Designing a nanobody against a Verrucomicrobiota acylphosphatase

This site poses a problem of mixed chemistry: exposed phenylalanines, a proline and alanines lie among acidic, basic and polar side chains. A binder has to cover the oily parts while giving partners to any polar groups it buries. The target is an acylphosphatase from Verrucomicrobiota, possibly one domain of it, and the binder is a nanobody. Every structure and verdict here comes from computed predictions, not from measurements.

Target sequence: MKKRIFFLKCLYEGDVQGVGFRYKAFQFAQTFPVKGFIKNMPDGRVQLEVEGESTDVLAFKKALDQAMTSHIQHTTVENTWRTASFASFDIAH

Starting nanobody: EVQLVESGGGLVQAGESLRLSCAASGSVNTMSFIGWYRQPPGKQREGVAAIIVFGLKVYAESVKGRFAISKANAKNTVYLQMNSLRPEDTAVYYCKVFVGRREYWGQGTQVTVSS

Backbone model:
Amino acid sequence: MKKRIFFLKCLYEGDVQGVGFRYKAFQFAQTFPVKGFIKNMPDGRVQLEVEGESTDVLAFKKALDQAMTSHIQHTTVENTWRTASFASFDIAH
Amino acid sequence: EVQLVESGGGLVQAGESLRLSCAASGSVNTMSFIGWYRQPPGKQREGVAAIIVFGLKVYAESVKGRFAISKANAKNTVYLQMNSLRPEDTAVYYCKVFVGRREYWGQGTQVTVSS
């Protein structure tokens, strides 16, 4: 029996690169039971991929969004349920 | 090491209320992620509510408007106020904290809601 967990992918738009976004996400991820990555995209967006129990993932996203609210203009969000695939939360490059 | 003790479960009628408590002791700091989870009979454990940084709260859609999570920092205790209980809320309720990149779970408390 495969255990399915909640997976969330976000693409953040706005003044999101060069403002500590990835570092803030990494810091929060150390205090939430979530795994995944955050990275800068070549087009100026920030990509977040995060998995875990659904309320844990949504709590993490809410905390990050609140901390970075003045920098975010728009967020594209996709979610699904899948088998876990991350071992940790990392800043990707 | 963190120790968690849930209390406040029991048998109630549909429409009634219960208040669960989760008392934390040991190496807990007040900035820890703290959440409530439940395991209904024959089902996977699911998230119910969490309280996090900035005083932000998250709820499962099925309990929004009926359940309220709160925290008493001076007592290292988290509460789950469960109002307008339904038979589908019947489950073992667990609290969890995440500290030092480790999850800590309580023993669970049974909530049974009869129609």
């Amino acid at each position: 029996m495969k255990k399915r967990i909640f997976f969330l992918k976000c693409l953040y738009e706005g003044d999101v690169q060069g403002v500590g976004f990835r570092y803030k996400a990494f810091q929060f991820a150390q205090t939430f039971p979530v795994k995944g990555f955050i990275k800068n995209m070549p087009d100026g967006r920030v990509q977040l991929e995060v998995e875990g129990e659904s309320t844990d993932v949504l709590a993490f996203k809410k905390a990050l969004d609140q901390a970075m609210t003045s920098h975010i203009q728009h967020t594209t969000v996709e979610n699904t349920w899948r088998t876990a695939s991350f071992a940790s939360f990392d800043i990707a490059h | 090491e963190v120790q968690l003790v849930e209390s406040g479960g029991g048998l109630v009628q549909a429409g009634e209320s219960l208040r669960l408590s989760c008392a934390a002791s040991g190496s807990v700091n007040t900035m820890s992620f703290i959440g409530w989870y439940r395991q209904p009979p024959g089902k996977q454990r699911e998230g119910v509510a969490a309280i996090i940084v900035f005083g932000l709260k998250v709820y499962a859609e099925s309990v929004k408007g009926r359940f309220a999570i709160s925290k008493a920092n001076a007592k290292n205790t988290v509460y789950l106020q469960m109002n307008s209980l339904r038979p589908e809320d019947t489950a073992v309720y667990y609290c969890k904290v995440f500290v030092g990149r480790r999850e800590y779970w309580g023993q669970g408390t049974q909530v049974t809601v009869s129609s």

Numbering runs sequentially along each chain, not by an antibody scheme. All mutations are in the binder, and each design is made from and compared with the incumbent, the best design so far.

1. Q: Binder Phe33, in CDR1, rests against target Phe32, Pro33 and Asp56. In CDR3, Lys96 forms a salt bridge with target Asp56, and Phe98 covers target Thr31, Phe32 and Pro33. Do Phe33Trp, Lys96His and Phe98Ile make the binder stickier? A: No, it is predicted to be far less sticky. No reliable binding mode emerges. Reshaping the hydrophobic cover and removing a charge partner are both plausible causes.

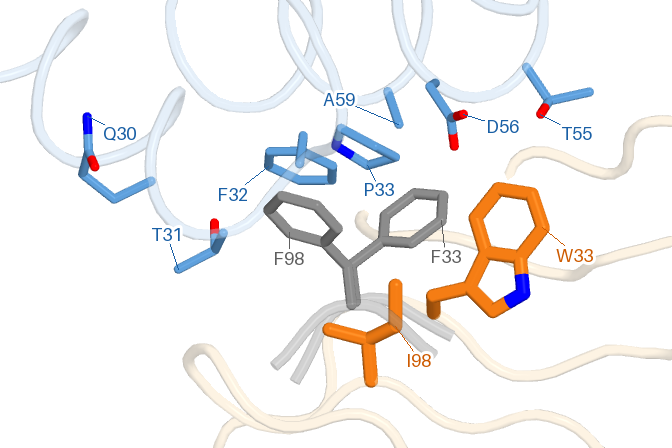
Phe33Trp and Phe98Ile near target Phe32, Pro33 and Asp56, with old side chains gray, new ones orange and target residues blue. Dashes in these pictures mark polar contacts in a single prediction; the text counts only contacts that most of the models share.

2. Q: Binder Phe33 and Phe98 share target Phe32 and Pro33. Estimate whether Phe33Tyr with Phe98Lys improves, impairs or maintains binding. A: It likely impairs binding severely. The complex becomes uncertain, perhaps because a hydroxyl and a charge are costly to bury against a nonpolar patch.

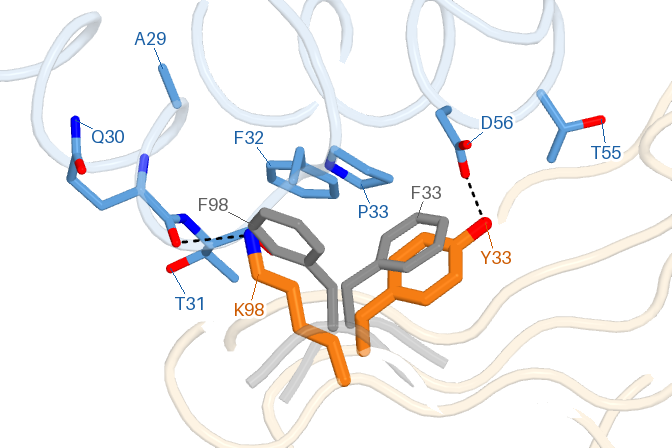
Phe98Lys and Phe33Tyr beside target Thr31, Phe32 and Pro33.

3. Q: Binder Val58, in CDR2, touches Leu58 and Ala59 on a target helix. Glu103, in CDR3, touches target Pro33 and sits near the like-charged target Asp56. If the binder carried Val58Trp and Glu103Tyr, would binding get stronger? A: No, it is predicted to weaken sharply. The binder finds no convincing placement. The large rings may crowd the interface, outweighing any relief of charge repulsion.

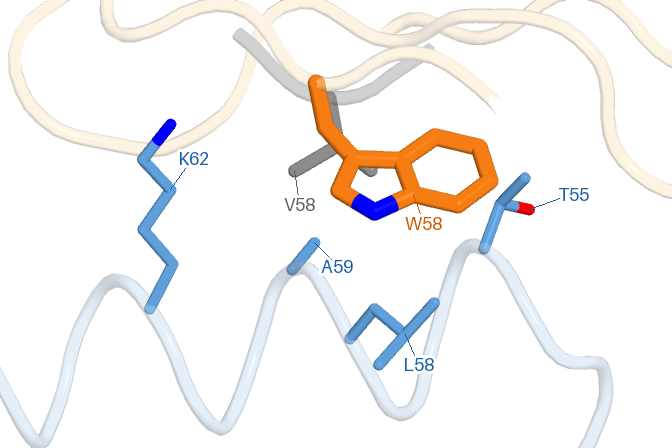
Val58Trp beside target Thr55, Leu58, Ala59 and Lys62.

4. Q: In CDR2, the backbone of Lys57 hydrogen-bonds to target Lys62, and Val58 meets target Leu58 and Ala59. True or false: with Lys57Glu and Val58Ile, the binder no longer binds as well as the incumbent. A: True, it is predicted to bind less well. Its position is uncertain. A backbone bond should survive a side-chain swap, so the earlier contacts offer no clear explanation.

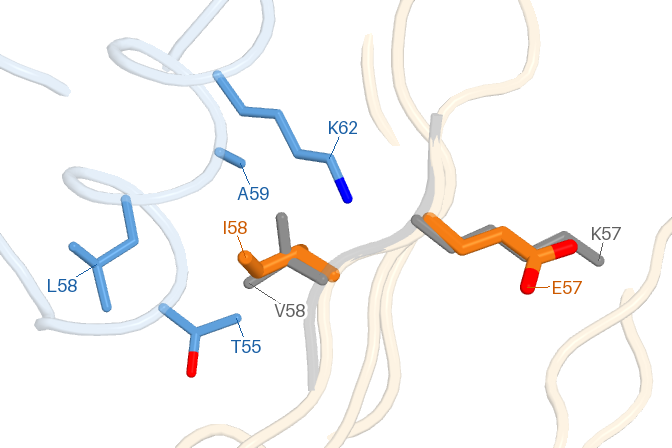
Val58Ile and Lys57Glu beside target Leu58, Ala59 and Lys62.

5. Q: In CDR2, Ile52 touches target Phe32, Ala59 and Ala63, and Leu56 touches target Lys62 and Gln66. Binder Lys96 pairs with target Asp56. Do Ile52Leu, Leu56Ile and Lys96Ile compromise binding? A: Yes, the predicted loss is large. No dependable complex forms in the model. Stripping the aspartate of its positive partner is the most drastic chemical change and the leading suspect.

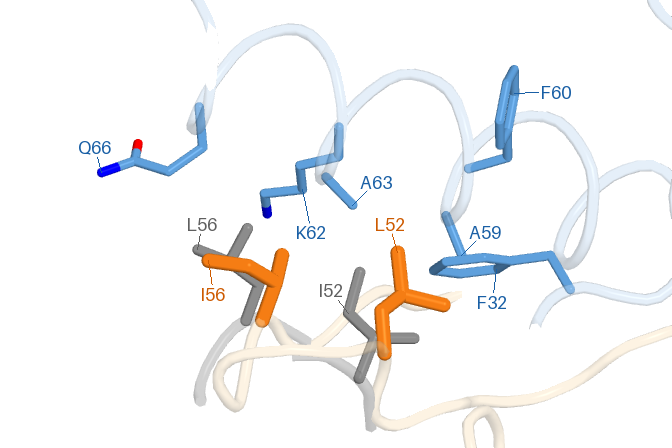
Ile52Leu and Leu56Ile, laid onto the earlier design's pose, near target Phe32, Ala59, Lys62 and Gln66.

6. Q: Binder Ile52 lies against target Phe32, Ala59 and Ala63, while Lys96 bridges to target Asp56. Does the Ile52Phe, Lys96Thr variant enhance binding? A: No, it greatly reduces predicted binding. The docking is unresolved. Threonine is short and uncharged, so it cannot replace the salt bridge, and the added ring may also fit poorly.

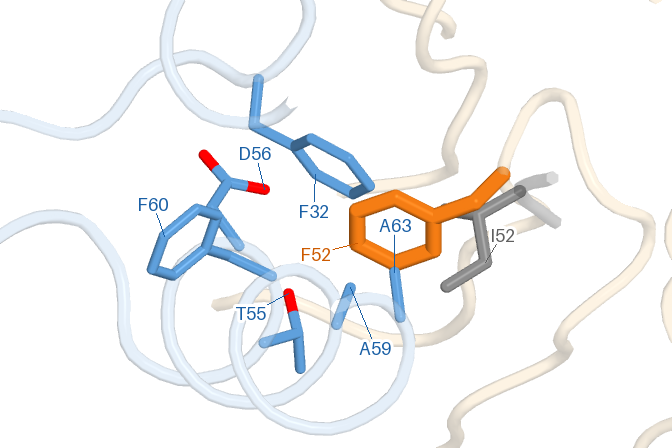
Ile52Phe, laid onto the earlier design's pose, near target Phe32, Ala59 and Ala63.

7. Q: Binder Val58 contacts target Leu58 and Ala59, and Phe98 covers target Thr31 through Pro33. Do Val58Ile and Phe98Glu make the binder stickier? A: No, the prediction is far less sticky, with no trustworthy pose. Glutamate probably suits neither the nonpolar patch nor the nearby target Asp56, though Val58Ile has also featured in an earlier loss.

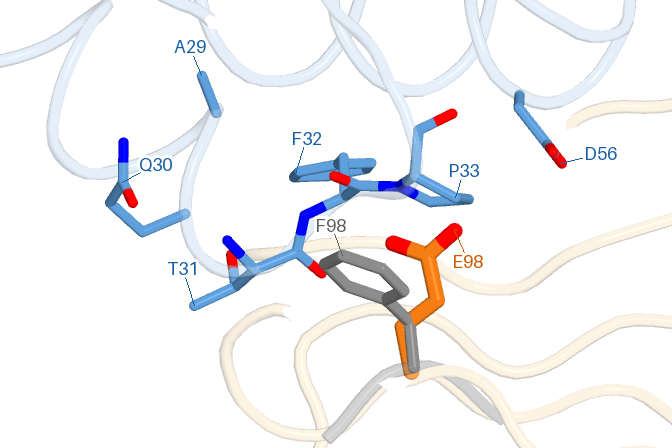
Phe98Glu, laid onto the earlier design's pose, near target Thr31, Phe32, Pro33 and Asp56.

8. Q: Binder Phe33 and Ile52 both touch target Phe32, and Phe54, in CDR2, meets target Phe28 and Gln66. Estimate how Phe33His, Ile52Arg and Phe54Met affect binding. A: They likely impair it greatly. The model cannot settle on a complex. Arginine's length and charge may be hard to accommodate, and histidine gives less oily cover than phenylalanine.

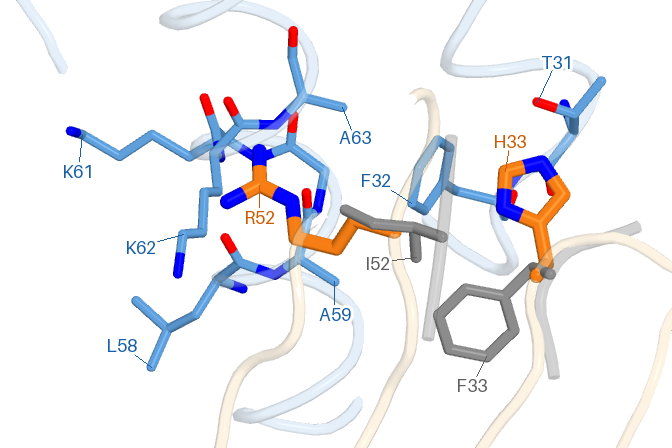
Phe33His and Ile52Arg, laid onto the earlier design's pose, near target Phe32, Ala59 and Ala63.

9. Q: Binder Phe33 touches target Phe32, Pro33 and Asp56, while Arg101, in CDR3, hydrogen-bonds to target Gln30. If the binder carried Phe33Tyr and Arg101Leu, would binding get stronger? A: No, it is expected to weaken greatly. The placement is again doubtful. Leucine's side chain cannot hydrogen-bond, and tyrosine's hydroxyl may lack room.

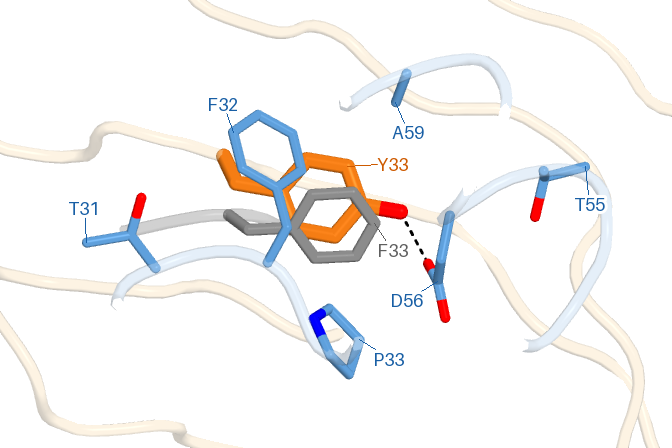
Phe33Tyr beside target Phe32, Pro33 and Asp56.

10. Q: Binder Ser32, in CDR1, has no consistent target contact, and Val53, in CDR2, only grazes target Phe28 and Ala63. True or false: with Ser32Gln and Val53Thr, the binder no longer binds as well as the incumbent. A: False; it is predicted to bind better and becomes the incumbent. Gln32 reaches target Thr31, while Thr53 makes no lasting contact. The longer side chain may extend the interface, though the two mutations are not tested separately.

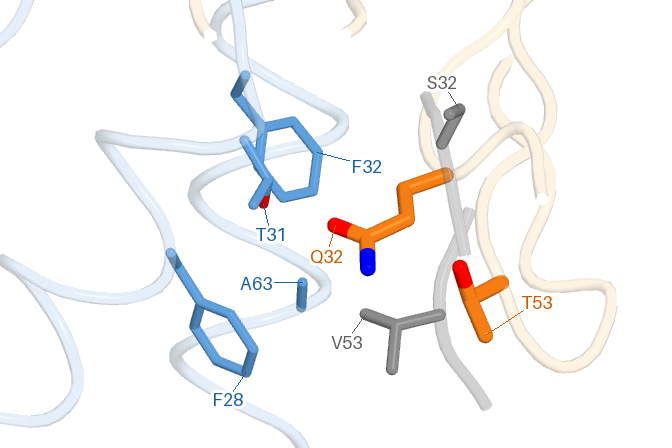
Ser32Gln and Val53Thr near target Phe28, Thr31, Phe32 and Ala63.

11. Q: Binder Leu56 now touches target Lys62 and Ala63, and Phe98 still covers target Thr31 through Pro33. Do Leu56Glu and Phe98Trp compromise binding? A: Yes, heavily, according to the prediction. No credible arrangement appears. Glutamate gives up a hydrophobic contact, and tryptophan may be the wrong shape despite being aromatic.

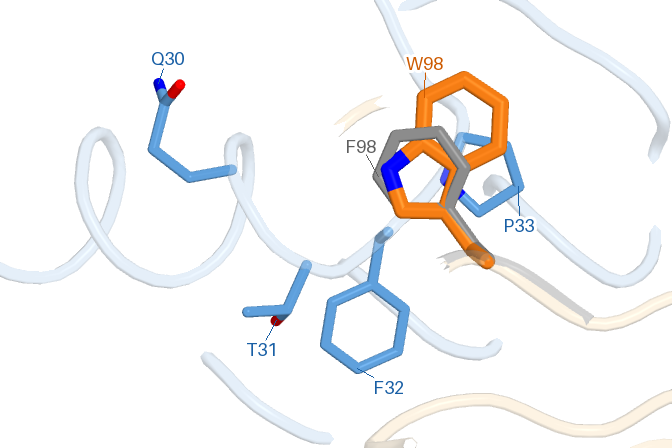
Phe98Trp beside target Gln30, Thr31, Phe32 and Pro33.

12. Q: Binder Phe33 contacts target Phe32, Pro33 and Asp56, and Leu56 contacts target Lys62 and Ala63. Does the Phe33Gly, Leu56Ile variant enhance binding? A: No, computed binding falls steeply, and the pose is unreliable. Glycine probably leaves a gap over the nonpolar patch and may loosen CDR1.

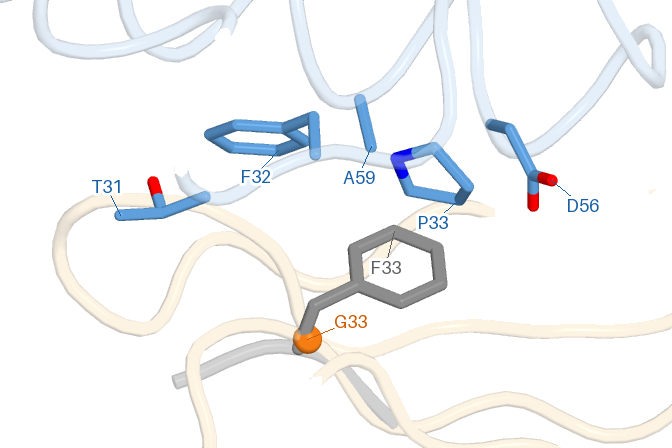
Phe33Gly, laid onto the earlier design's pose, near target Phe32, Pro33 and Asp56.

13. Q: Binder Val58 touches target Thr55, Leu58 and Ala59, Lys96 pairs with target Asp56, and Phe98 covers target Thr31 through Pro33. Do Val58Leu, Lys96Arg and Phe98Leu make the binder stickier? A: No, it is modelled as much less sticky, without a well-defined complex. Each mutation preserves charge or hydrophobicity, which suggests that shape matters at one or more of these positions.

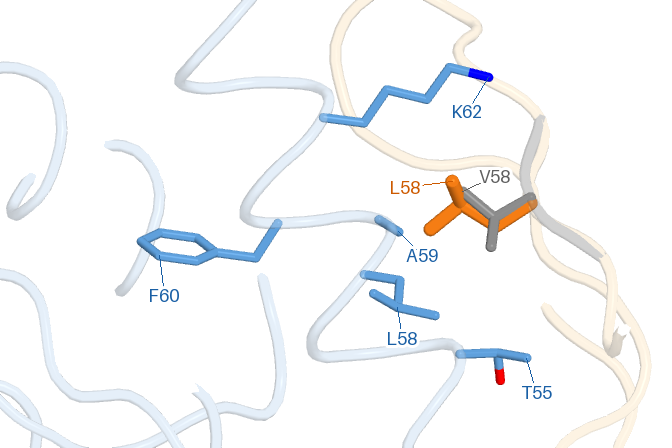
Val58Leu, laid onto the earlier design's pose, near target Thr55, Leu58 and Ala59.

14. Q: Binder Tyr59, in CDR2, brushes target Thr55, while Phe98 lies over target Thr31 through Pro33. Estimate whether Tyr59Leu with Phe98Gln improves, impairs or maintains binding. A: It likely impairs binding badly. The binder's location is uncertain. Losing the phenyl ring is the likelier cause, since Tyr59 contributes so little direct contact.

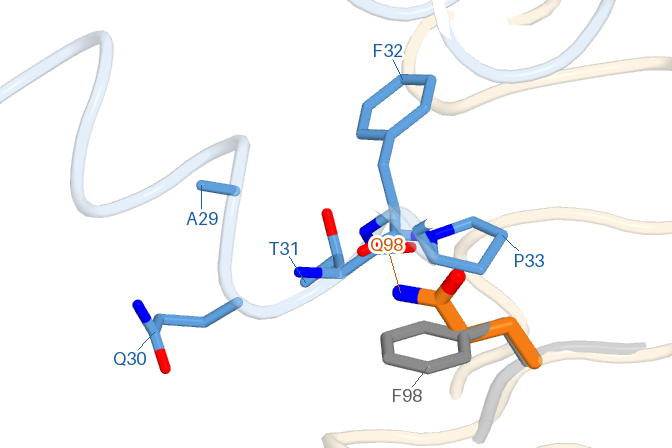
Phe98Gln, laid onto the earlier design's pose, near target Thr31, Phe32 and Pro33.

15. Q: Binder Phe33 touches target Phe32, Pro33 and Asp56, Ile52 now touches just target Phe32, and Val99, in CDR3, has no regular contact. If the binder carried Phe33Leu, Ile52His and Val99Leu, would binding get stronger? A: Yes, it is predicted to get much stronger, and this design becomes the incumbent. His52 stays against target Phe32 and hydrogen-bonds to both the backbone and side chain of target Thr31. Leu33 retains target Phe32 and Pro33, while Leu99 remains uninvolved. In the framework, Gln44 gains contact with target Arg4, and Arg45 forms a salt bridge with target Glu53. Histidine plausibly helps by combining a flat ring with polar atoms, but the three mutations share the credit.

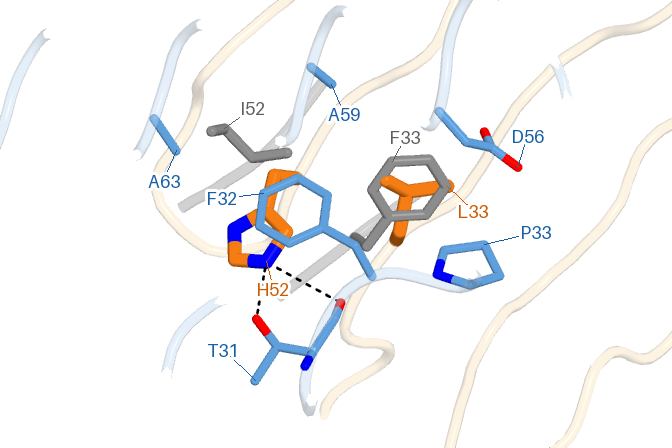
Phe33Leu and Ile52His beside target Thr31, Phe32 and Pro33.

16. Q: Binder Gln32 touches target Thr31, and His52 hydrogen-bonds to that threonine while resting on target Phe32. True or false: with Gln32Pro and His52Val, the binder no longer binds as well as the incumbent. A: True, it is predicted to bind far less well. Pro32 still touches target Thr31, Val52 still touches target Phe32, and Leu56 gains target Gln66. However, the hydrogen bonds to the threonine vanish, along with the Gln44 and Arg45 contacts. This supports a role for histidine's polar atoms, although proline may also distort CDR1.

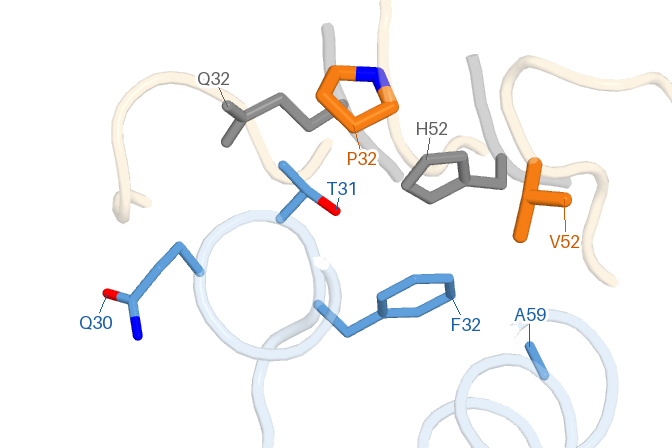
His52Val and Gln32Pro beside target Thr31 and Phe32.

17. Q: Binder Gln32 meets target Thr31, Leu56 meets target Ala59, Lys62 and Ala63, and Val58 meets target Thr55, Leu58 and Ala59. Do Gln32Gly, Leu56Arg and Val58Leu compromise binding? A: Yes, the computed drop is large. Gly32 scarcely reaches target Thr31, and Arg56 trades its helix contacts for hydrogen bonding and contact with target Gln66. Binder Leu58 keeps valine's partners and Leu33 gains target Asp56, but the Gln44 and Arg45 contacts disappear. The new polar bond apparently cannot repay these losses.

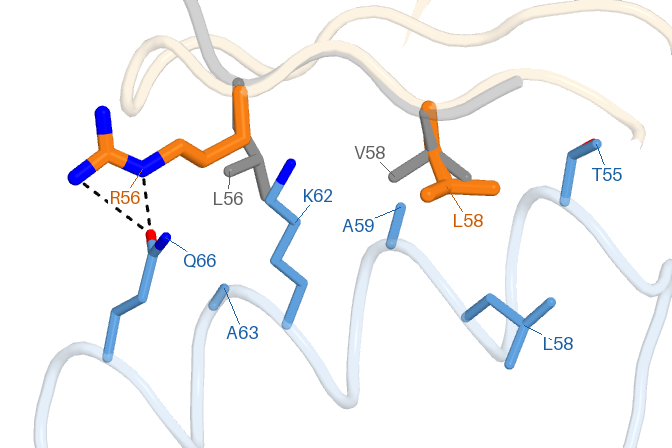
Val58Leu and Leu56Arg beside target Leu58, Ala59, Lys62 and Gln66.

18. Q: Binder Leu33 touches target Phe32 and Pro33, and Glu103 touches target Pro33 near the like-charged target Asp56. Does the Leu33Phe, Glu103Ser variant enhance binding? A: No, predicted binding is about the same, and the incumbent stays. Phe33 adds target Asp56 and Ala59, Phe54 gains target Phe32, and Ser103 only skims target Pro33. Unless the effects cancel, position 33 accepts either residue and the glutamate matters little.

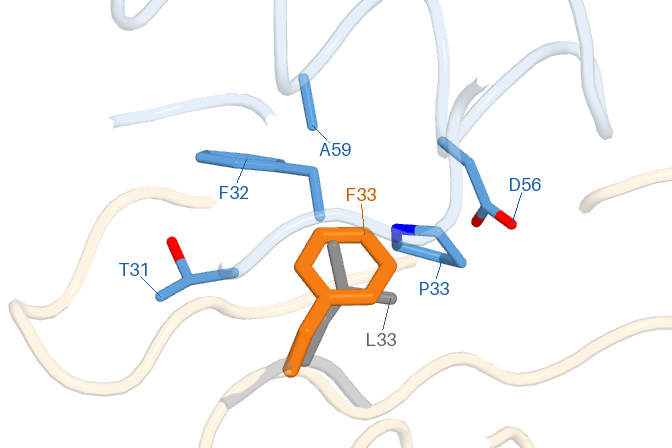
Leu33Phe beside target Phe32, Pro33, Asp56 and Ala59.

19. Q: In the incumbent, Phe54 has no stable target contact, and Leu56 lies against target Ala59, Lys62 and Ala63. Do Phe54Leu and Leu56Ile make the binder stickier? A: Yes, it is predicted to be stickier, and it takes over as incumbent. Leu54 settles against target Phe28 and Phe32, and Ile56 keeps leucine's partners, though Val58 loses target Leu58. The smaller side chain at 54 may fit against the rings more easily. Leu56Ile appears in two earlier losses, so its companion mutations may have caused those.

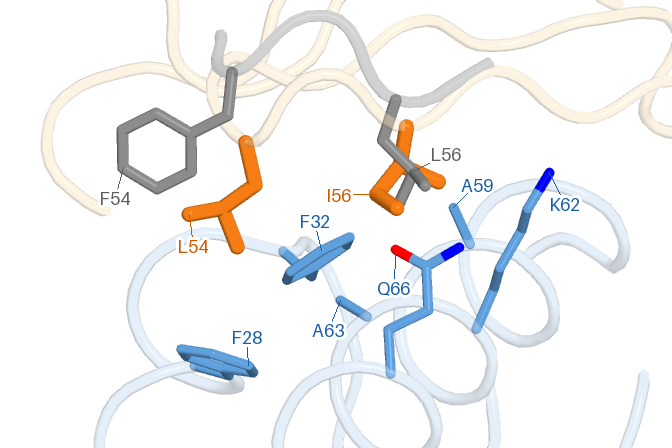
Leu56Ile and Phe54Leu beside target Phe28, Phe32, Ala59, Lys62 and Ala63.

The best design overall is design 19, carrying Ser32Gln, Phe33Leu, Ile52His, Val53Thr, Phe54Leu, Leu56Ile and Val99Leu. Its interface is confidently modelled, and its predicted binding is far better than that of the starting nanobody.

Final nanobody: EVQLVESGGGLVQAGESLRLSCAASGSVNTMQLIGWYRQPPGKQREGVAAIHTLGIKVYAESVKGRFAISKANAKNTVYLQMNSLRPEDTAVYYCKVFLGRREYWGQGTQVTVSS

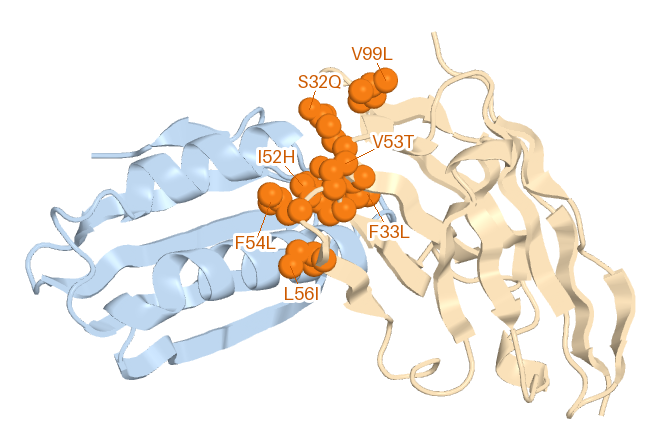
The whole final complex, with the target pale blue, the binder pale orange and side chains that differ from the start as orange spheres.

What does this target want from a binder? The predictions favor well-fitted hydrophobic cover over target Phe28, Phe32 and Pro33: phenylalanine at binder position 98, leucine or phenylalanine at 33, and leucine at 54. Along the target helix bearing Ala59, they favor leucine or isoleucine at binder position 56 and valine at 58.

They also favor specific polar partners. Binder His52 hydrogen-bonds to target Thr31, which Gln32 also touches. Binder Lys96 and framework Tyr37 serve target Asp56, Arg101 serves target Gln30, and framework Gln44 and Arg45 reach target Arg4 and Glu53.

The predictions discourage replacing Phe98 or Lys96 even conservatively, enlarging Val58, putting charge at 56, or using glycine, histidine, tyrosine or tryptophan at 33. Because every design changes several residues, these preferences are inferences from recurring patterns and, in some cases, from a single design.